Engineer: The target is a DUF488 domain-containing protein from Iapetusvirus, possibly a single domain of it: MRMVWSYREKAFECFTIQIAKHRLLHRTDVEFLDTTVKSGDKVFAPSTELLWAYKCGHLTEAEYVERFYRLCRQRFRRDPEPWLRLIRKGRVALACYCRDGEFCHRHLLVDILEKICRSEGIAFYYGGEITC

The starting binder is a nanobody: QVQLVESGGGLVQAGGSLRLSCAASGITLSDYTVGWYRQAPGKERELVAGILARVGLTYYADSVKGRFTISRDNAKNTVYLQMNSLKPEDTAVYYCAAQESFEEPYDYWGQGTQVTVSS

Backbone model:
Amino acid sequence: MRMVWSYREKAFECFTIQIAKHRLLHRTDVEFLDTTVKSGDKVFAPSTELLWAYKCGHLTEAEYVERFYRLCRQRFRRDPEPWLRLIRKGRVALACYCRDGEFCHRHLLVDILEKICRSEGIAFYYGGEITC
Amino acid sequence: QVQLVESGGGLVQAGGSLRLSCAASGITLSDYTVGWYRQAPGKERELVAGILARVGLTYYADSVKGRFTISRDNAKNTVYLQMNSLKPEDTAVYYCAAQESFEEPYDYWGQGTQVTVSS
């Protein structure tokens, strides 16, 4: 299906999910995106340096947020296509090891994707954490 | 014509509490990531607390975590900073800021409210 020919409201729906629960997406139209440093798409993961600095106690939450946004801005400016391609998938669940409610880069990605959608004229919806 | 107006600052003794308000007009704050910053004389402005637009995740500088709480009242189009157990080092001008676009850290800033904590 060519995106250019759709007059339906352009929309992107974003979810979060724990990696271990990936099977909940079977038989759904929700795309799984692994955002982890180890196995995920590096465009959407923290850098190894950022993750370790936070886990070792060298960064506050506020500093982590500012650095993660800066990293993502650099990636977006260098190449926006991975971000736009993700949005064109329509419905995506952002996955990480963190439990629901933990401080996690997935939630920062939700905010980032919303802002990109806003600038692209795409309706954004956050569907929450997929748990069952 | 987006405006952010901080209020609630003032003089307080150490150990006391204040509640700062950031009231918005021209935007619906619940659609924006909001941060509280502070700047003491001779120092760089620092992020104190933030709240994300949709997810509602809050985050804090270590120096205030456990003492300060950021919250949102959508009916009043206002974000709050509850500051408890205040210390002289919390003395600063406090600013709220709202982020509209991804490419900039914050697009809108208030004019600030002075908080002075005496011993």

Where do they meet?

Analyst: On a mostly helical surface. The nanobody's CDR2 loop lies against target F103, H107, L108, D111 and E114, its CDR3 reaches target Y69 to R77 and I112 to R118, and its framework meets target T60 to E66. Numbering is sequential along each chain and follows no antibody scheme. All structures and binding effects here are computed rather than measured, so they may be mistaken.

Engineer: With the starting nanobody as the working design, would you expect F102I to loosen its hold on the target?

Analyst: No, the predicted hold is about the same. In CDR3, F102 nestles among target Y69, C72, R73, F76, I112, K115 and I116. The smaller isoleucine reaches only R73, F76 and I112, but keeps the backbone hydrogen bond to R73. Elsewhere, binder R54 picks up target Y126 and binder Q99 picks up target Y69, which may offset the loss. F102 stays.

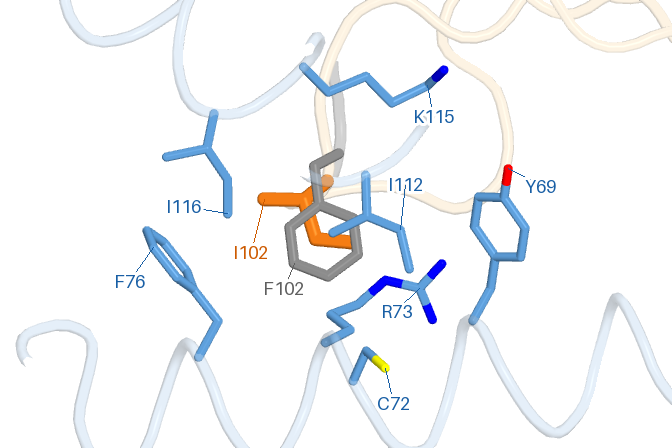
F102I among target residues including R73, F76 and I112, with the old side chain gray, the new one orange and the target's residues blue. In every panel, a dashed line is a polar contact in that particular model; the description keeps to bonds found in a majority of the models.

Engineer: Is the D31G variant a better binder than the working design?

Analyst: No, they are predicted to be on par. This CDR1 position hydrogen-bonds to target R118 through its backbone, which glycine does too, so the side chain seems to contribute little. D31 is kept.

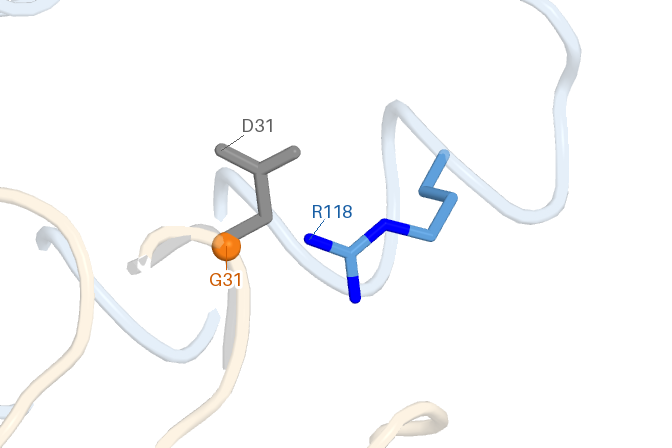
D31G beside target R118.

Engineer: Characterise the binding outcome of A53D.

Analyst: Essentially unchanged binding is predicted. A53 in CDR2 only grazes target D111 and E114. Aspartate forms salt bridges with target K115 and R118, but also brings its negative charge close to those acids, and binder R54 stops resting against E114. Attraction and repulsion plausibly cancel, and the substitution is not adopted.

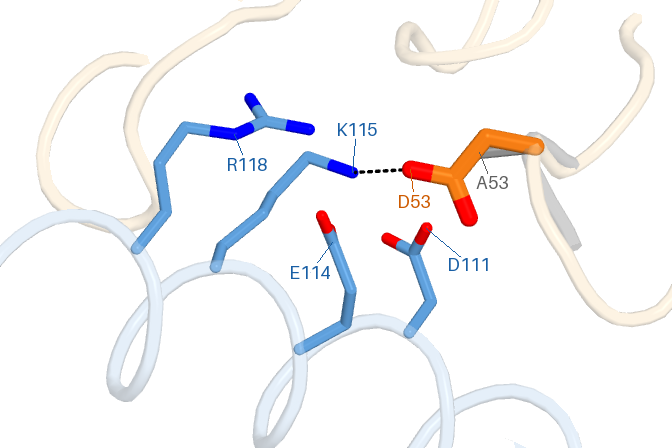
A53D with target D111, E114, K115 and R118.

Engineer: Would you expect L52H/L57F to weaken the hold?

Analyst: Yes, the predicted hold is far weaker, so both leucines stay. In CDR2, L52 lies against target H107, L108 and D111, and L57 against target F103. The variant cannot be placed reliably, so its contacts are unknown. Rigid rings may fit poorly where the leucines sit, but neither substitution can be blamed alone.

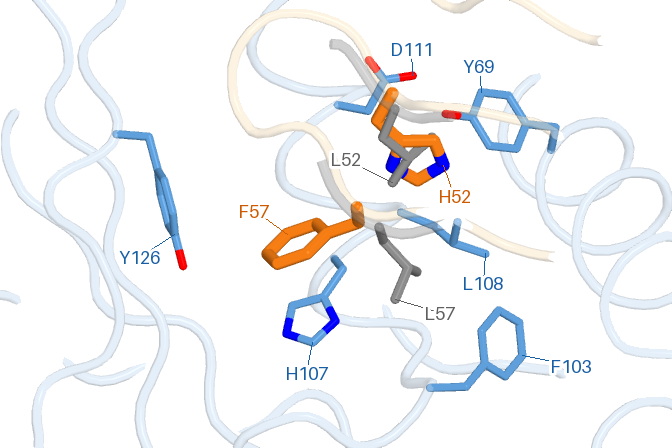
L52H/L57F with target residues including F103, H107, L108 and D111.

Engineer: Does L52N/R54K make a better binder than the working design?

Analyst: No, a poorer one in the predictions, and it is set aside. Asparagine at 52 keeps target D111 but loses H107 and L108. Lysine at 54, also in CDR2, still touches target E114 but lacks the arginine's salt bridge to it. Binder F102 also loses target Y69. The cost could come from the lost nonpolar contact, the lost charge pair or both.

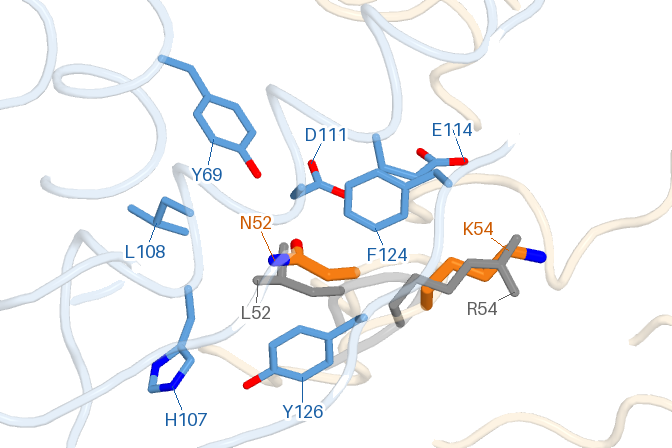
L52N/R54K with target residues including H107, L108, D111 and E114.

Engineer: What is the binding outcome of Y59H?

Analyst: Impaired binding is predicted. Y59, at the end of CDR2, rests on target E61, A62 and V65. Histidine keeps those neighbours and adds target F103, while binder P105 parts from target R73. These contacts do not readily explain the decline. The tyrosine stays.

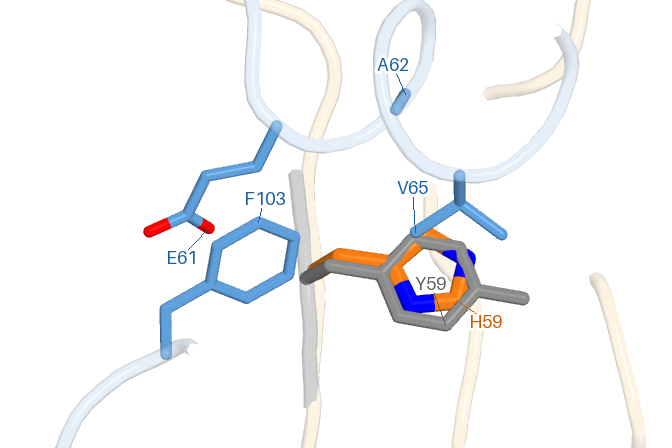
Y59H with target E61, A62, V65 and F103.

Engineer: Would you expect Y59I to loosen the hold?

Analyst: Yes, the modelled hold loosens, and the variant is dropped. Isoleucine retains only target V65. Next door, binder Y60 loses its backbone hydrogen bonds to target E61 and A62, and binder L52 loses target H107, although binder E103 gains target F76. A short, branched side chain may be unable to seat this stretch of backbone as the tyrosine does.

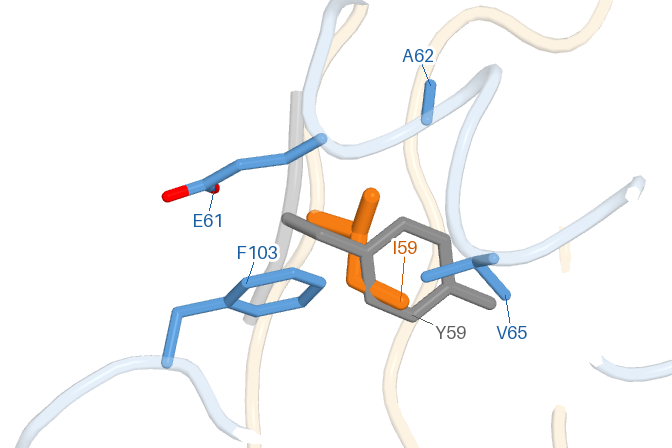
Y59I with target E61, A62, V65 and F103.

Engineer: Is the L52I/Y59D variant an improvement on the working design?

Analyst: No, it is predicted to be a far poorer binder and is not kept. No dependable arrangement of the complex emerges. Aspartate would replace the ring beside target E61 with a like charge, and isoleucine would change the shape facing target H107 and L108. Either could contribute.

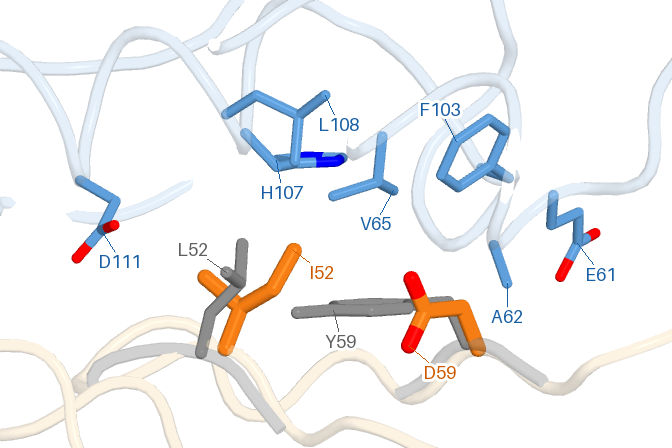
L52I/Y59D with target residues including E61, V65, H107 and L108.

Engineer: Characterise the outcome of L52M/R54Y.

Analyst: Computed binding is impaired. Methionine keeps target H107 and L108, trading D111 for F103. Tyrosine lies against target E114 and F124 but cannot form the salt bridge. Binder Y32 gains a hydrogen bond to target R118, while binder T33, V55 and L57 lose their links to target K115, V110 and F103 respectively. The losses apparently outweigh the gains, though the substitutions cannot be judged separately. The working design is still the starting one.

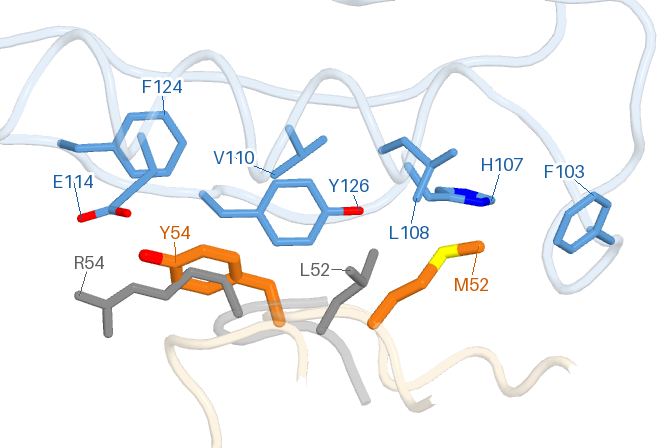
L52M/R54Y with target residues including F103, H107, L108, E114 and F124.

Engineer: Would you expect Y59F/F102S to loosen the grip?

Analyst: Yes, the predicted grip is far looser, with no trustworthy pose to inspect. Position 59 loses its hydroxyl, and position 102 swaps a large hydrophobic ring for a small polar group. Serine would probably leave the pocket around target F76 and I112 unfilled, but Y59F is not seen alone and may share the blame. Neither is kept.

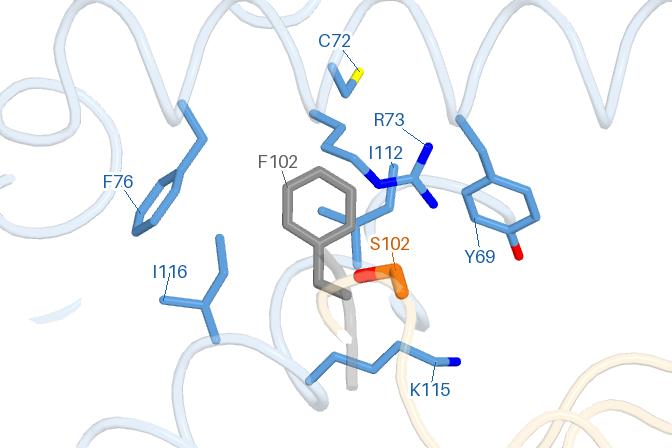
F102S with target residues including Y69, F76, I112 and I116.

Engineer: Does the S101N variant bind better than the working design?

Analyst: No, they come out level in the predictions. Serine and asparagine at this CDR3 position both merely brush target K115, so little seems to be at stake. Binder E103 gains contact with target F76 without evident benefit, and the substitution is not adopted.

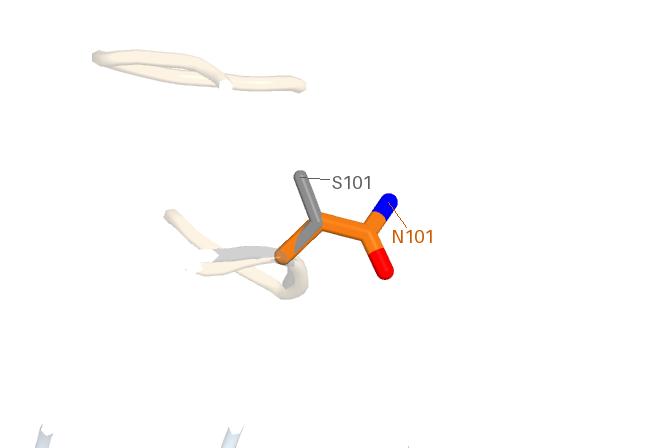
S101N, with no target residue close enough to be drawn.

Engineer: Describe the binding outcome of T33K.

Analyst: Improved binding is predicted, and T33K enters the working design. In CDR1, T33 hydrogen-bonds to target D111 and K115. Lysine gives up those bonds and lies against target Y69 instead. Binder R54 also gains target Y126, while binder P105 loses target R73. Lysine's long hydrocarbon stem suits an aromatic neighbour, and that may be worth more than hydrogen bonds that compete with water.

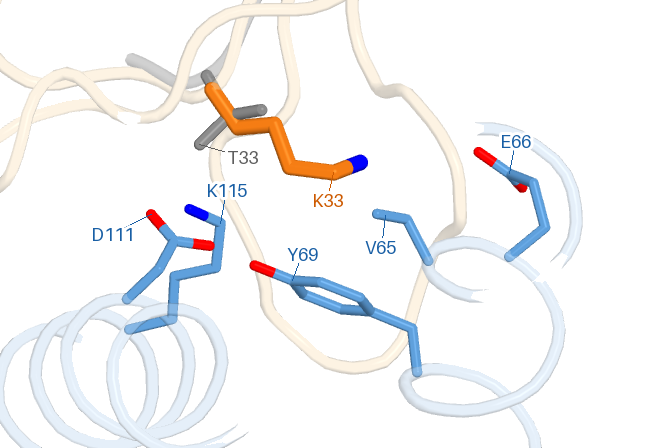
T33K with target V65, E66, Y69, D111 and K115.

Engineer: On that background, would you expect Y59R to loosen the hold?

Analyst: Yes, it is predicted to loosen greatly. In the working design, Y59 touches target E61, A62, V65 and now F103. Arginine might look like a partner for E61, but the variant has no reliable placement. A flexible, charged chain probably replaces the ring poorly on this largely nonpolar patch. Y59 stays.

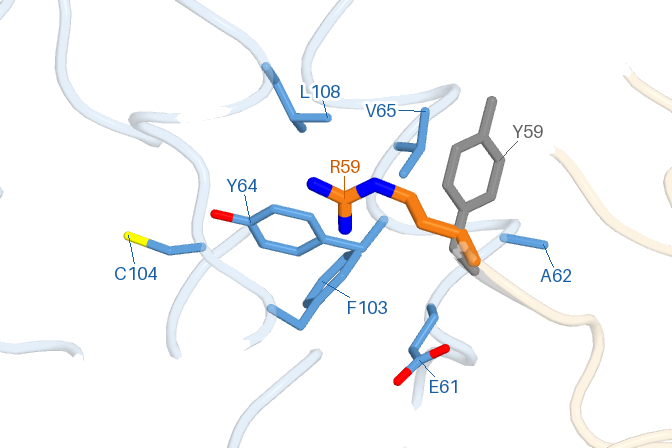
Y59R laid onto the earlier design's pose, with target residues including E61, A62, V65 and F103.

Engineer: Is L57T/S101T a better binder than the working design?

Analyst: Yes, it is predicted to be the better binder, and both substitutions are carried forward. Where L57 rests on target F103, threonine only skims F103 and H107. Threonine at 101, like serine, hardly reaches target K115, and binder Y59 loses target A62. The contacts do not explain the gain, and neither substitution can take the credit alone.

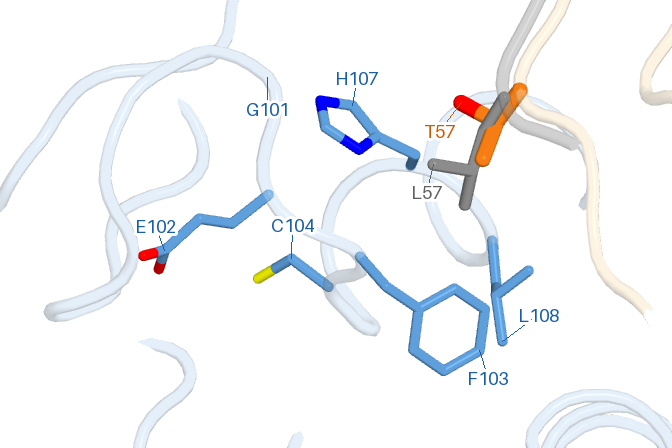
L57T with target residues including F103, H107 and L108.

Engineer: Characterise the binding outcome of V55T/E100Y.

Analyst: Predicted binding improves, and both join the working design. Threonine at 55 in CDR2, similar in shape to valine, keeps target H107, V110 and Y126. In CDR3, tyrosine at 100 keeps the backbone hydrogen bond to target R118 and now also lies against that arginine, a common partner for aromatic rings. Binder T57 settles against target H107 with a hydrogen bond, and binder K65 adds close contact with target E61. Any of these may help, and the two substitutions' shares are unknown.

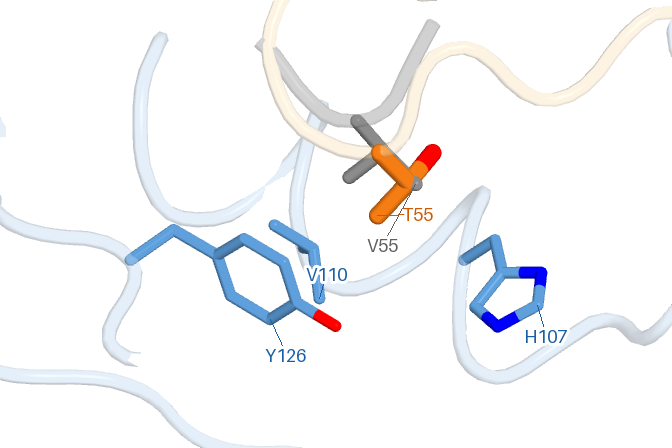
V55T with target H107, V110 and Y126.

Engineer: Which design is best overall?

Analyst: The one carrying T33K/V55T/L57T/E100Y/S101T, predicted to bind far better than the start and with a confidently modelled interface: QVQLVESGGGLVQAGGSLRLSCAASGITLSDYKVGWYRQAPGKERELVAGILARTGTTYYADSVKGRFTISRDNAKNTVYLQMNSLKPEDTAVYYCAAQYTFEEPYDYWGQGTQVTVSS

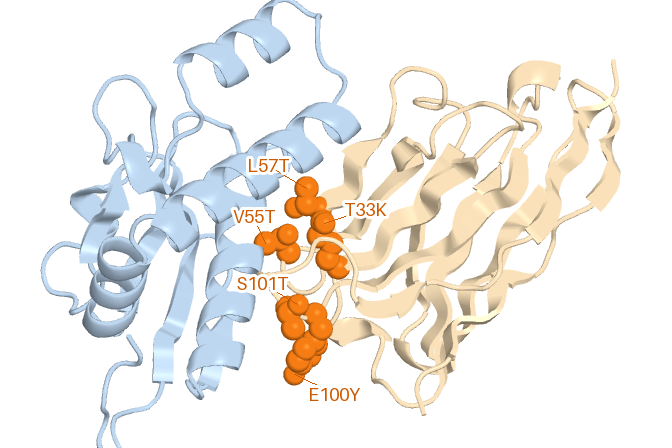
The whole final complex, with the target pale blue, the binder pale orange and side chains that differ from the start as orange spheres.

Engineer: What does this target want from a binder?

Analyst: The predictions most clearly favor tyrosine at binder position 59, against target E61, V65 and F103, with the neighbouring Y60 backbone bonded to target E61 and A62. They also favor keeping L52 against target H107 and L108, and R54 paired with target E114, although those positions change only in combinations. Position 102 appears to need a sizeable hydrophobic side chain near target F76 and I112, with phenylalanine and isoleucine about equal.

The predicted gains come with lysine at 33 against target Y69, with threonines at 57 and 101 together, and with threonine at 55 alongside a tyrosine at 100 that meets target R118. D31G, A53D and S101N make little difference. The predictions argue against histidine, isoleucine or arginine at 59, against every tested pair that replaces L52, and against serine at 102 combined with phenylalanine at 59.